Substitutions in a minibinder against a bacterial DUF6985 domain-containing protein

The target was a bacterial DUF6985 domain-containing protein, possibly a single domain of it: MKMNRKINDSIFGEMEYKFGWFKKEILNLWGNEYEVIIKALTYNENNITEAQRDSYLKLKNNINEISDKSLDFLKDYIVKNYKEKIERKEIFKLVFPKMILFKQNGDFGILCDTSLDEENGFVIIISPKYEVGIQDIFL

The starting minibinder had the sequence: MSEEEKEEIKAQSEDLKNEVRYLSEKIKNAGYSIDDLLDVFKDAKDIYRYFKALERKIKKIKEEE

In silico complex, binder last:
């Protein structure tokens, strides 16, 4: 069995390389606790960038605002594209955050699984601007 | 497309190739429990989503050439 490379980053902490640097972390989102993957996406085991570190700190320091705004944008997206009446408290029944992905330039978003589109899933882009779509637009 | 973007696509292609190889080994070694199968499916779904993103980037390059 091949063991993945591990590092202890000064900002992210202990991470393991698997299609980028990853760890698991519990975050409070949308009134719930979710165990999510934190991924600093790099290629060929390249180093985590300072932009990724800055964005991780931005996430942690602004989690309440990000939680509220991401939920609002997600609700608006679902209503517009699926013509489904949904209240904020009902969204967590349809959409499940699984990963926070940080691109090398520091852009980041919340990747979600959803029963509304099991093939593609959703992404809620936080940086460079709030935008919701299928994960393909961010990956 | 910048040279930086082309290098990222090349690196992403190599990582994707490696992930497919690792998934193949995971399938071969799976114990076929419910948990093992769900873990395999999770990895396969992630690879599929990255493959689609990579395909879109490659098509954009062909369009510009």
């Amino acid at each position: 069995m091949k063991m993945n490379r591990k590092i202890n980053d000064s900002i992210f902490g202990e991470m393991e390389y698997k299609f980028g640097w990853f760890k698991k972390e519990i975050l409070n989102l949308w009134g719930n606790e979710y165990e999510v993957i934190i991924k600093a996406l790099t290629y060929n085991e390249n180093n985590i960038t300072e932009a990724q570190r800055d964005s991780y700190l931005k996430l942690k320091n602004n989690i309440n605002e990000i939680s509220d705004k991401s939920l609002d944008f997600l609700k608006d997206y679902i209503v517009k594209n699926y013509k489904e009446k949904i209240e904020r408290k009902e969204i967590f029944k349809l959409v499940f955050p699984k990963m926070i992905l940080f691109k090398q330039n520091g852009d980041f978003g919340i990747l979600c699984d959803t029963s509304l589109d099991e093939e593609n899933g959703f992404v809620i882009i936080i940086s460079p601007k709030y935008e919701v779509g299928i994960q393909d637009i961010f990956l | 497309m910048s040279e930086e973007e082309k290098e990222e696509i090349k690196a992403q292609s190599e990582d994707l190739k490696n992930e497919v190889r690792y998934l193949s080994e995971k399938i071969k070694n799976a114990g076929y429990s419910i948990d093992d199968l769900l873990d395999v499916f999770k990895d396969a779904k992630d690879i599929y989503r990255y493959f689609k993103a990579l395909e879109r980037k490659i098509k954009k390059i062909k369009e510009e050439e």

All structures and changes in binding described here were predicted by computation, and none was measured.

The first candidate carried D15Q in binder helix 1 with Y50F and R56N in helix 2. The starting design could not be placed reliably on the target, so the old residues had no assignable contacts. Predicted affinity was essentially unchanged, and the start remained the running best. Q15 hydrogen-bonded to the backbone of target F19 and lay against F19 and Y43, F50 grazed target L139, and N56 hydrogen-bonded to target D136.

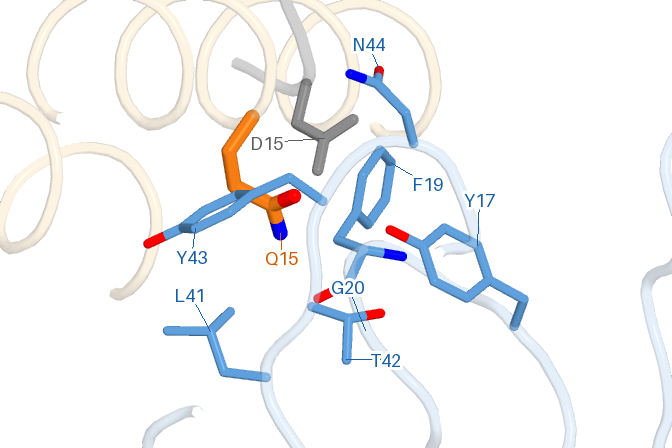
D15Q near target F19, Y43 and N44, with the old side chain in gray, the new one in orange and target residues in blue. Throughout, dashed lines are the polar contacts of just the one model drawn; a bond that most other predictions lack is treated as absent in the text.

D43A and R49I altered two charged helix 2 residues whose contacts were likewise unknown. This candidate came out behind the start in the prediction. It also lacked a dependable binding mode, leaving the loss unexplained.

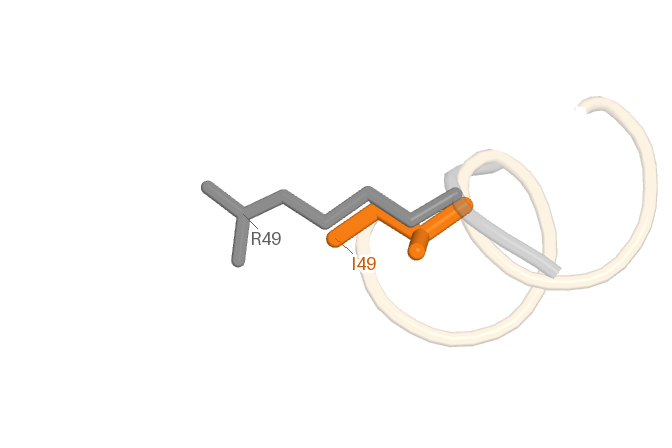
R49I, with the old binder superimposed on the new pose and no target residue close enough to draw.

The next candidate combined E19D, K42E and Y50K, again at binder positions without defined partners. The set was predicted to be neutral and was not kept. Its placement on the target remained uncertain.

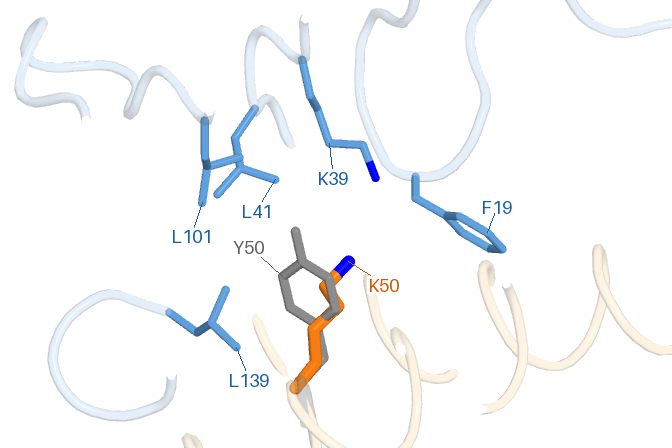
Y50K with target F19, K39, L41 and L139.

D35K and Y50R replaced an acid and an aromatic residue in helix 2 of the still unplaced starting design. Predicted binding was stronger, and the pair entered the running best. The binder now adopted a defined pose, in which R50 brushed target F19 and L139 while K35 had no persistent partner. Added positive charge may have suited the site's acidic residues, but neither substitution could be credited alone.

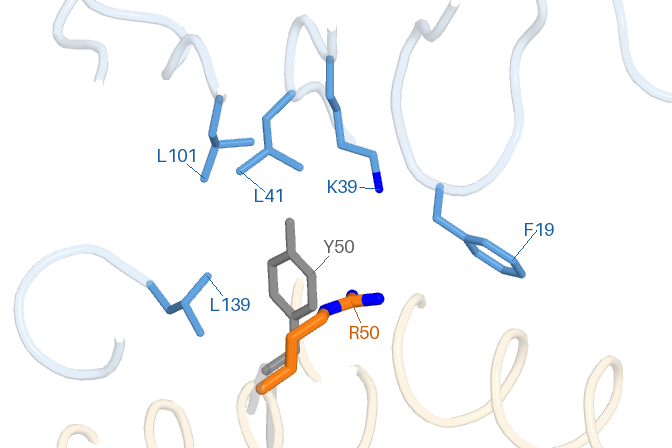
Y50R with target F19, K39, L41 and L139.

R49W replaced a binder arginine that formed a salt bridge with target D113 and hydrogen bonds to the backbone of E118, E119 and N120. That arginine also rested against target N120 and Q135, close to the like-charged K98. Predicted affinity fell, and the binder could no longer be placed reliably. Tryptophan probably could not stand in for a guanidinium group, which offers both a positive charge and a spread of hydrogen-bond donors.

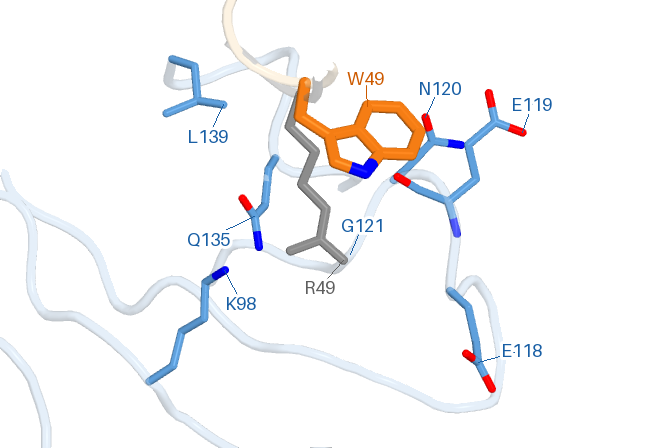
R49W overlaid on the earlier design's pose, with target K98, E118, E119, N120 and Q135.

In helix 1, E8R and E19Y changed glutamates lying against target Y43 and F19, respectively. The candidate finished level with the running best in the prediction and was set aside. R8 made no lasting contact, while Y19 stayed on target F19. Binder D15 gained hydrogen bonds to target Y17 and the N44 backbone, so gains and losses may have cancelled.

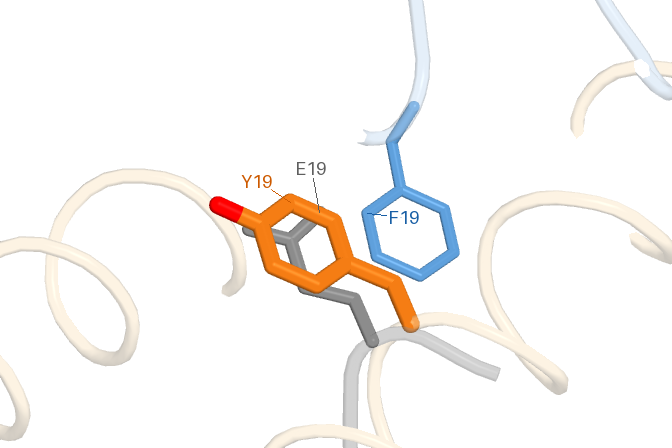
E19Y beside target F19.

A11F and Y22E were tested together. Binder A11 had touched target Y43, and Y22 had lain against target K18 and F19, with a hydrogen bond to K18. Predicted binding was about the same, and neither substitution was retained. F11 contacted target Y43 and N44, whereas E22 kept only the contact with F19. Broader packing at position 11 may have offset a loss at position 22.

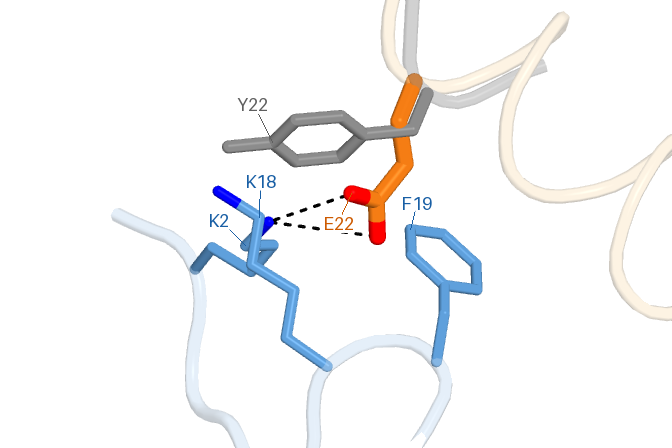
Y22E with target K2, K18 and F19.

Another candidate paired N18S with K52P. Binder N18 had contacted target F19, and K52 had made a salt bridge with target E119 and a hydrogen bond to N120. Predicted affinity fell sharply, and no reliable pose emerged. Proline removed the lysine's charge and probably distorted helix 2, although N18S may also have contributed.

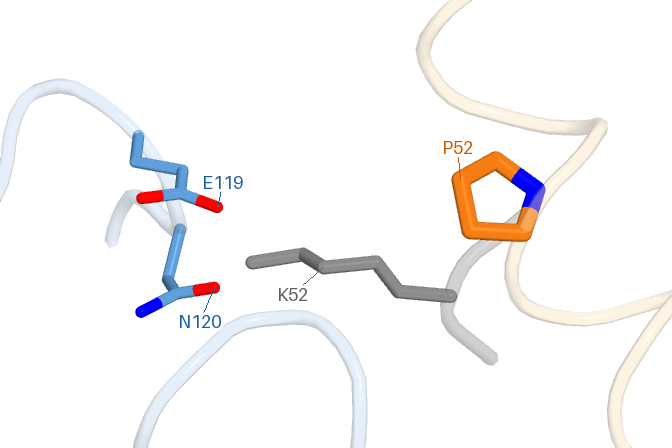
K52P beside target E119 and N120.

A11D put a carboxylate in place of the small binder side chain resting on target Y43. It was predicted to be beneficial and was carried forward. D11 preserved that contact and added a hydrogen bond to target N44. Elsewhere, binder E8 gained a hydrogen bond to target Y43, and binder A53 settled against target D136. The new polar contacts plausibly steadied helix 1 on the loop bearing Y43 and N44.

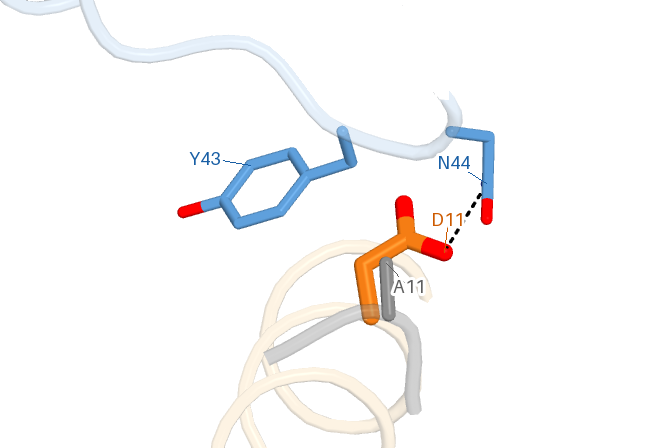
A11D beside target Y43 and N44.

K35D and R50Y restored two starting residues. Binder K35 had no regular partner, while R50 lay on target L139 near the like-charged K39. The candidate came out far behind in the prediction. D35 remained free of steady contacts, Y50 lay on target F19 instead, and helix 1 exchanged its hydrogen bonds to target K18, Y43 and N44 from positions 22, 8 and 11 for others, to target Y17 and N46. This suggested that the reversions together shifted how the binder sat.

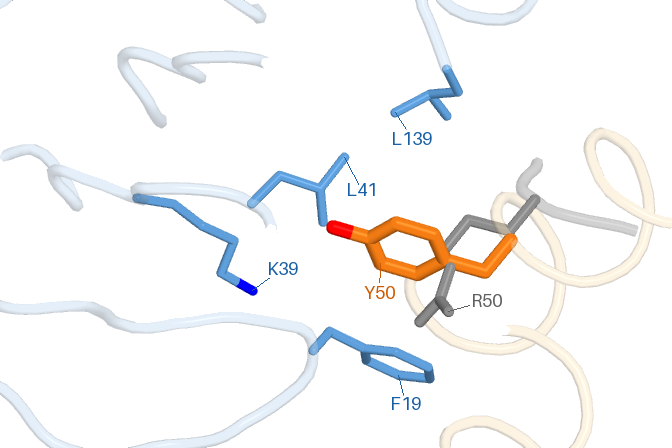
R50Y with target F19, K39, L41 and L139.

R50D alone reversed the charge of the same arginine, next to target L139 and K39. Predicted binding was much weaker, and the pose became uncertain. Position 50 therefore mattered in its own right, but local contacts did not explain why, since an acid might have been expected to suit K39. The arginine's reach, or its charge on a helix facing an acidic surface, may have been more important.

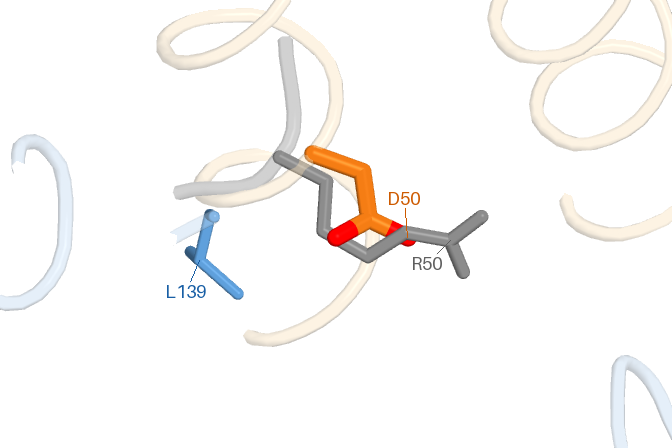
R50D overlaid on the earlier design's pose, with target L139.

Y22K exchanged the binder tyrosine that covered target K18 and F19 and hydrogen-bonded to K18. The substitution was predicted to be strongly deleterious. No dependable complex was obtained. Because glutamate had been tolerated here alongside A11F, repulsion from target K18 may have compounded the loss of the ring.

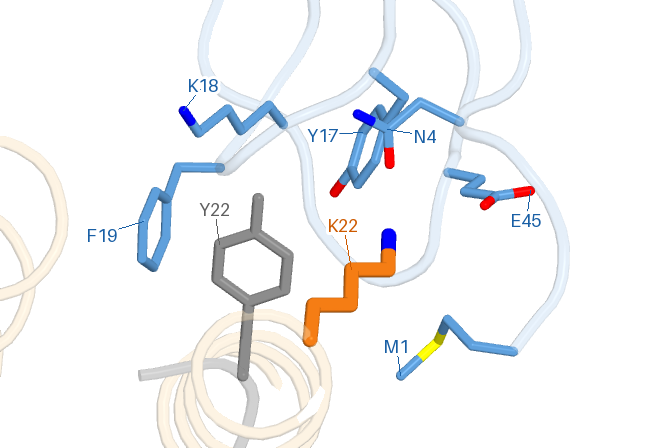
Y22K with target Y17, K18, F19 and E45.

K45R and R49I came next. Binder K45 had only skimmed target D113 and E118, whereas R49 bridged to D113 and bonded to the backbone from E118 to N120. Predicted affinity was far lower, with no settled placement. Isoleucine can make none of those polar interactions, so it was a likelier cause than the conservative change at position 45.

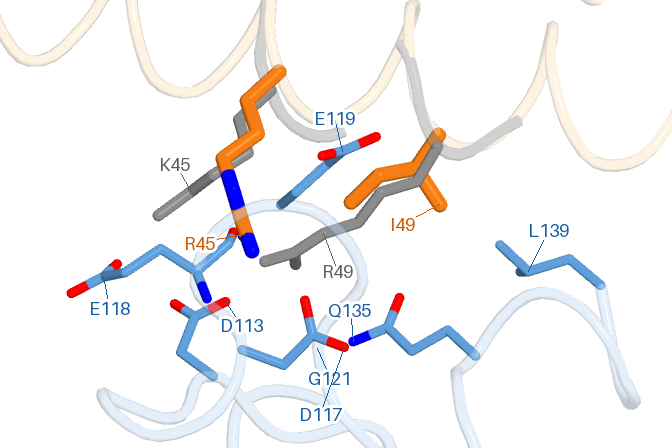
R49I and K45R overlaid on the earlier design's pose, with target D113, E118, E119 and Q135.

R49A trimmed the arginine held by target D113 and the adjoining loop to a methyl group. Predicted affinity dropped steeply. The binder moved to a different pose, where A49 had no consistent contact. Since alanine adds no bulk, the result pointed to loss of the arginine's own interactions as the common problem at this position.

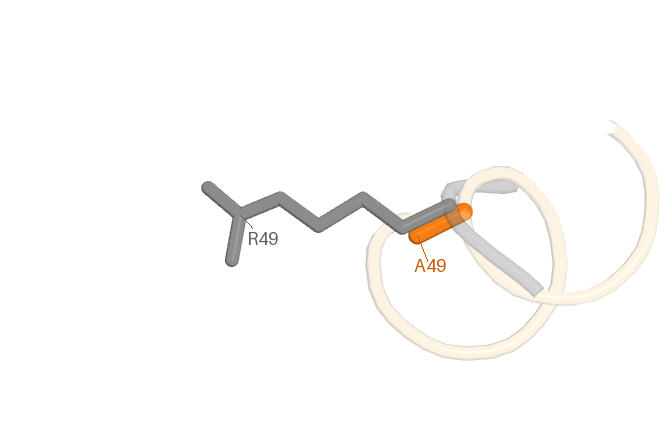
R49A, with the old binder superimposed on the new pose and no target residue close enough to draw.

E19F, K45Y and R49Q together changed binder residues that had, in turn, touched target F19, grazed D113 and E118, and engaged D113 and the loop backbone. Predicted binding was far weaker, and contacts could not be assigned. Glutamine can donate hydrogen bonds but is shorter than arginine and uncharged, which may have been decisive, though the two aromatic substitutions could have shared responsibility.

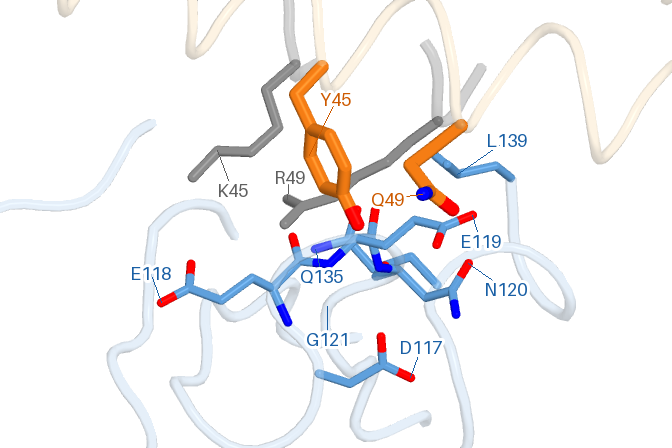
R49Q and K45Y overlaid on the earlier design's pose, with target E118, E119, N120 and Q135.

E8D shortened the binder glutamate that lay against target Y43 and hydrogen-bonded to it. Predicted affinity was lower. D8 scarcely reached Y43, and hydrogen bonds from binder D11 to target N44 and from binder R56 to the target D136 backbone disappeared. The earlier candidate with E8R had given up its position 8 contact without a net penalty, so these wider changes may have mattered more than the local one.

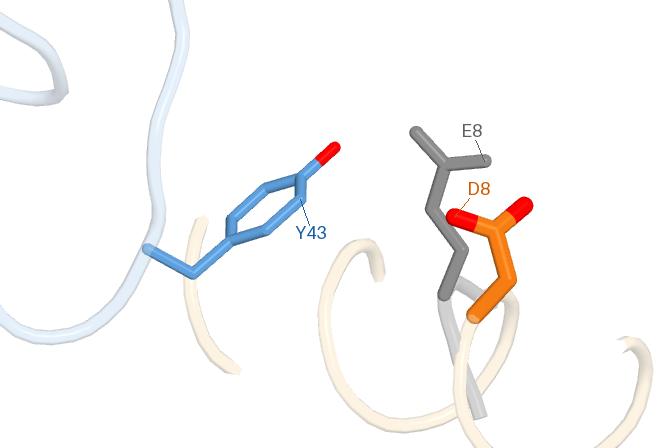
E8D beside target Y43.

E19Q removed the charge from the binder glutamate resting on target F19 while preserving its size. The candidate came out ahead in the prediction and became the running best. Q19 stayed on F19, where a neutral amide is probably less costly to shield from water than a carboxylate. The other changes offered no explanation: binder E8 left target Y43, D11 lost its hydrogen bond to target N44, and binder K26 approached the like-charged target K18.

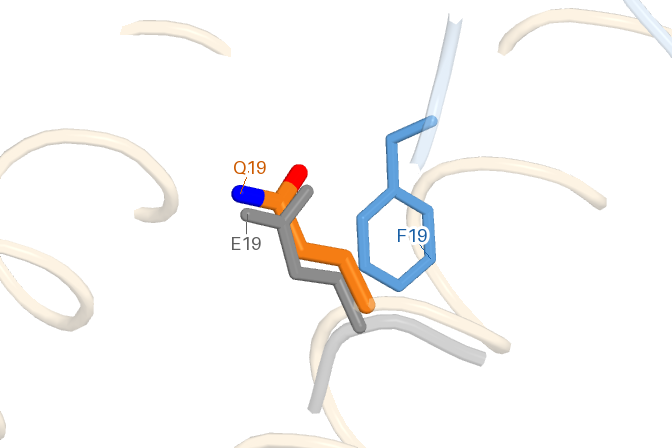
E19Q beside target F19.

Y22P, R49Y and A53Q involved both binder helices. Y22 had contacted target K18 and F19, R49 had held target D113 and the neighbouring loop, and A53 had sat against target D136 and L139. The combination was predicted to be highly deleterious and gave no trustworthy pose. Helix distortion by proline, loss of the arginine and crowding at position 53 were all plausible causes and could not be separated.

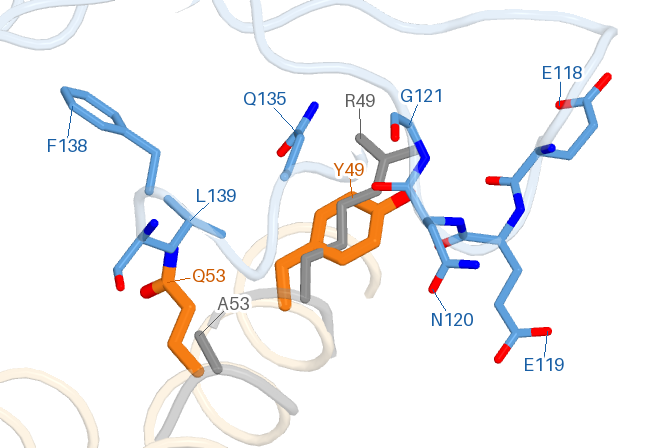
R49Y and A53Q overlaid on the earlier design's pose, with target E119, N120, Q135 and L139.

D11F, Q12M and D46E were introduced together. Binder D11 and Q12 had both lain against target Y43, Q12 with a hydrogen bond, while D46 had no stable partner. Predicted affinity rose, and all three were kept. F11 and M12 gave Y43 nonpolar neighbours, and the longer E46 reached target K39 to form a salt bridge. Binder E8 regained its hold on Y43, while binder R56 lost a salt bridge with target D136 and gained contact with I137. Better burial of the tyrosine and the new ion pair may both have helped, but their shares were unresolved.

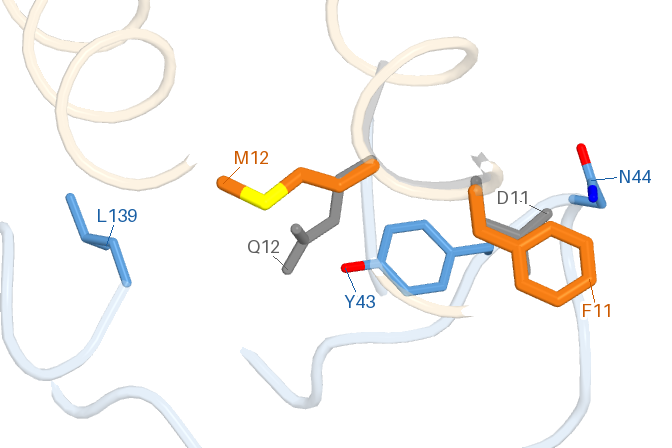
Q12M and D11F with target Y43, N44 and L139.

This candidate was the best overall, with predicted binding far stronger than that of the start and a confidently modelled interface. It carried A11F, Q12M, E19Q, D35K, D46E and Y50R, giving the sequence: MSEEEKEEIKFMSEDLKNQVRYLSEKIKNAGYSIKDLLDVFKDAKEIYRRFKALERKIKKIKEEE

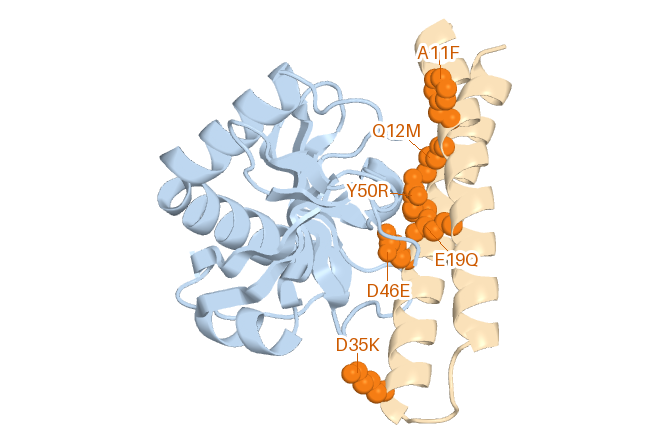
The whole final complex, with the target in pale blue, the binder in pale orange and side chains that differ from the start as orange spheres.

Taken together, the predictions favored a binder that met the target's acidic region with a largely basic helix. The clearest requirement was arginine at binder position 49, paired with target D113 and hydrogen-bonded to the backbone from E118 to N120. Every candidate that replaced it came out behind in the prediction. Arginine was also favored at position 50, where it arrived together with K35. In the final model, binder K45, E46 and K52 formed salt bridges with target D113, K39 and D136, respectively, binder Y48 hydrogen-bonded to target E119, and the small binder A53 fitted against target D136 and L139, although none of these was tested alone.

On helix 1, the predictions favored mostly uncharged side chains against the target's aromatic loop residues: glutamine at binder position 19 and tyrosine at 22 against target F19, and phenylalanine at 11 and methionine at 12, introduced with E46, against target Y43. Position 11 also accepted aspartate, while position 8 favored glutamate over aspartate. The changes to avoid were replacing binder R49, placing aspartate at 50, reverting 35 and 50 together, and putting lysine at 22 beside target K18. Proline within either helix was probably unfavorable too, though it was only tried alongside other substitutions.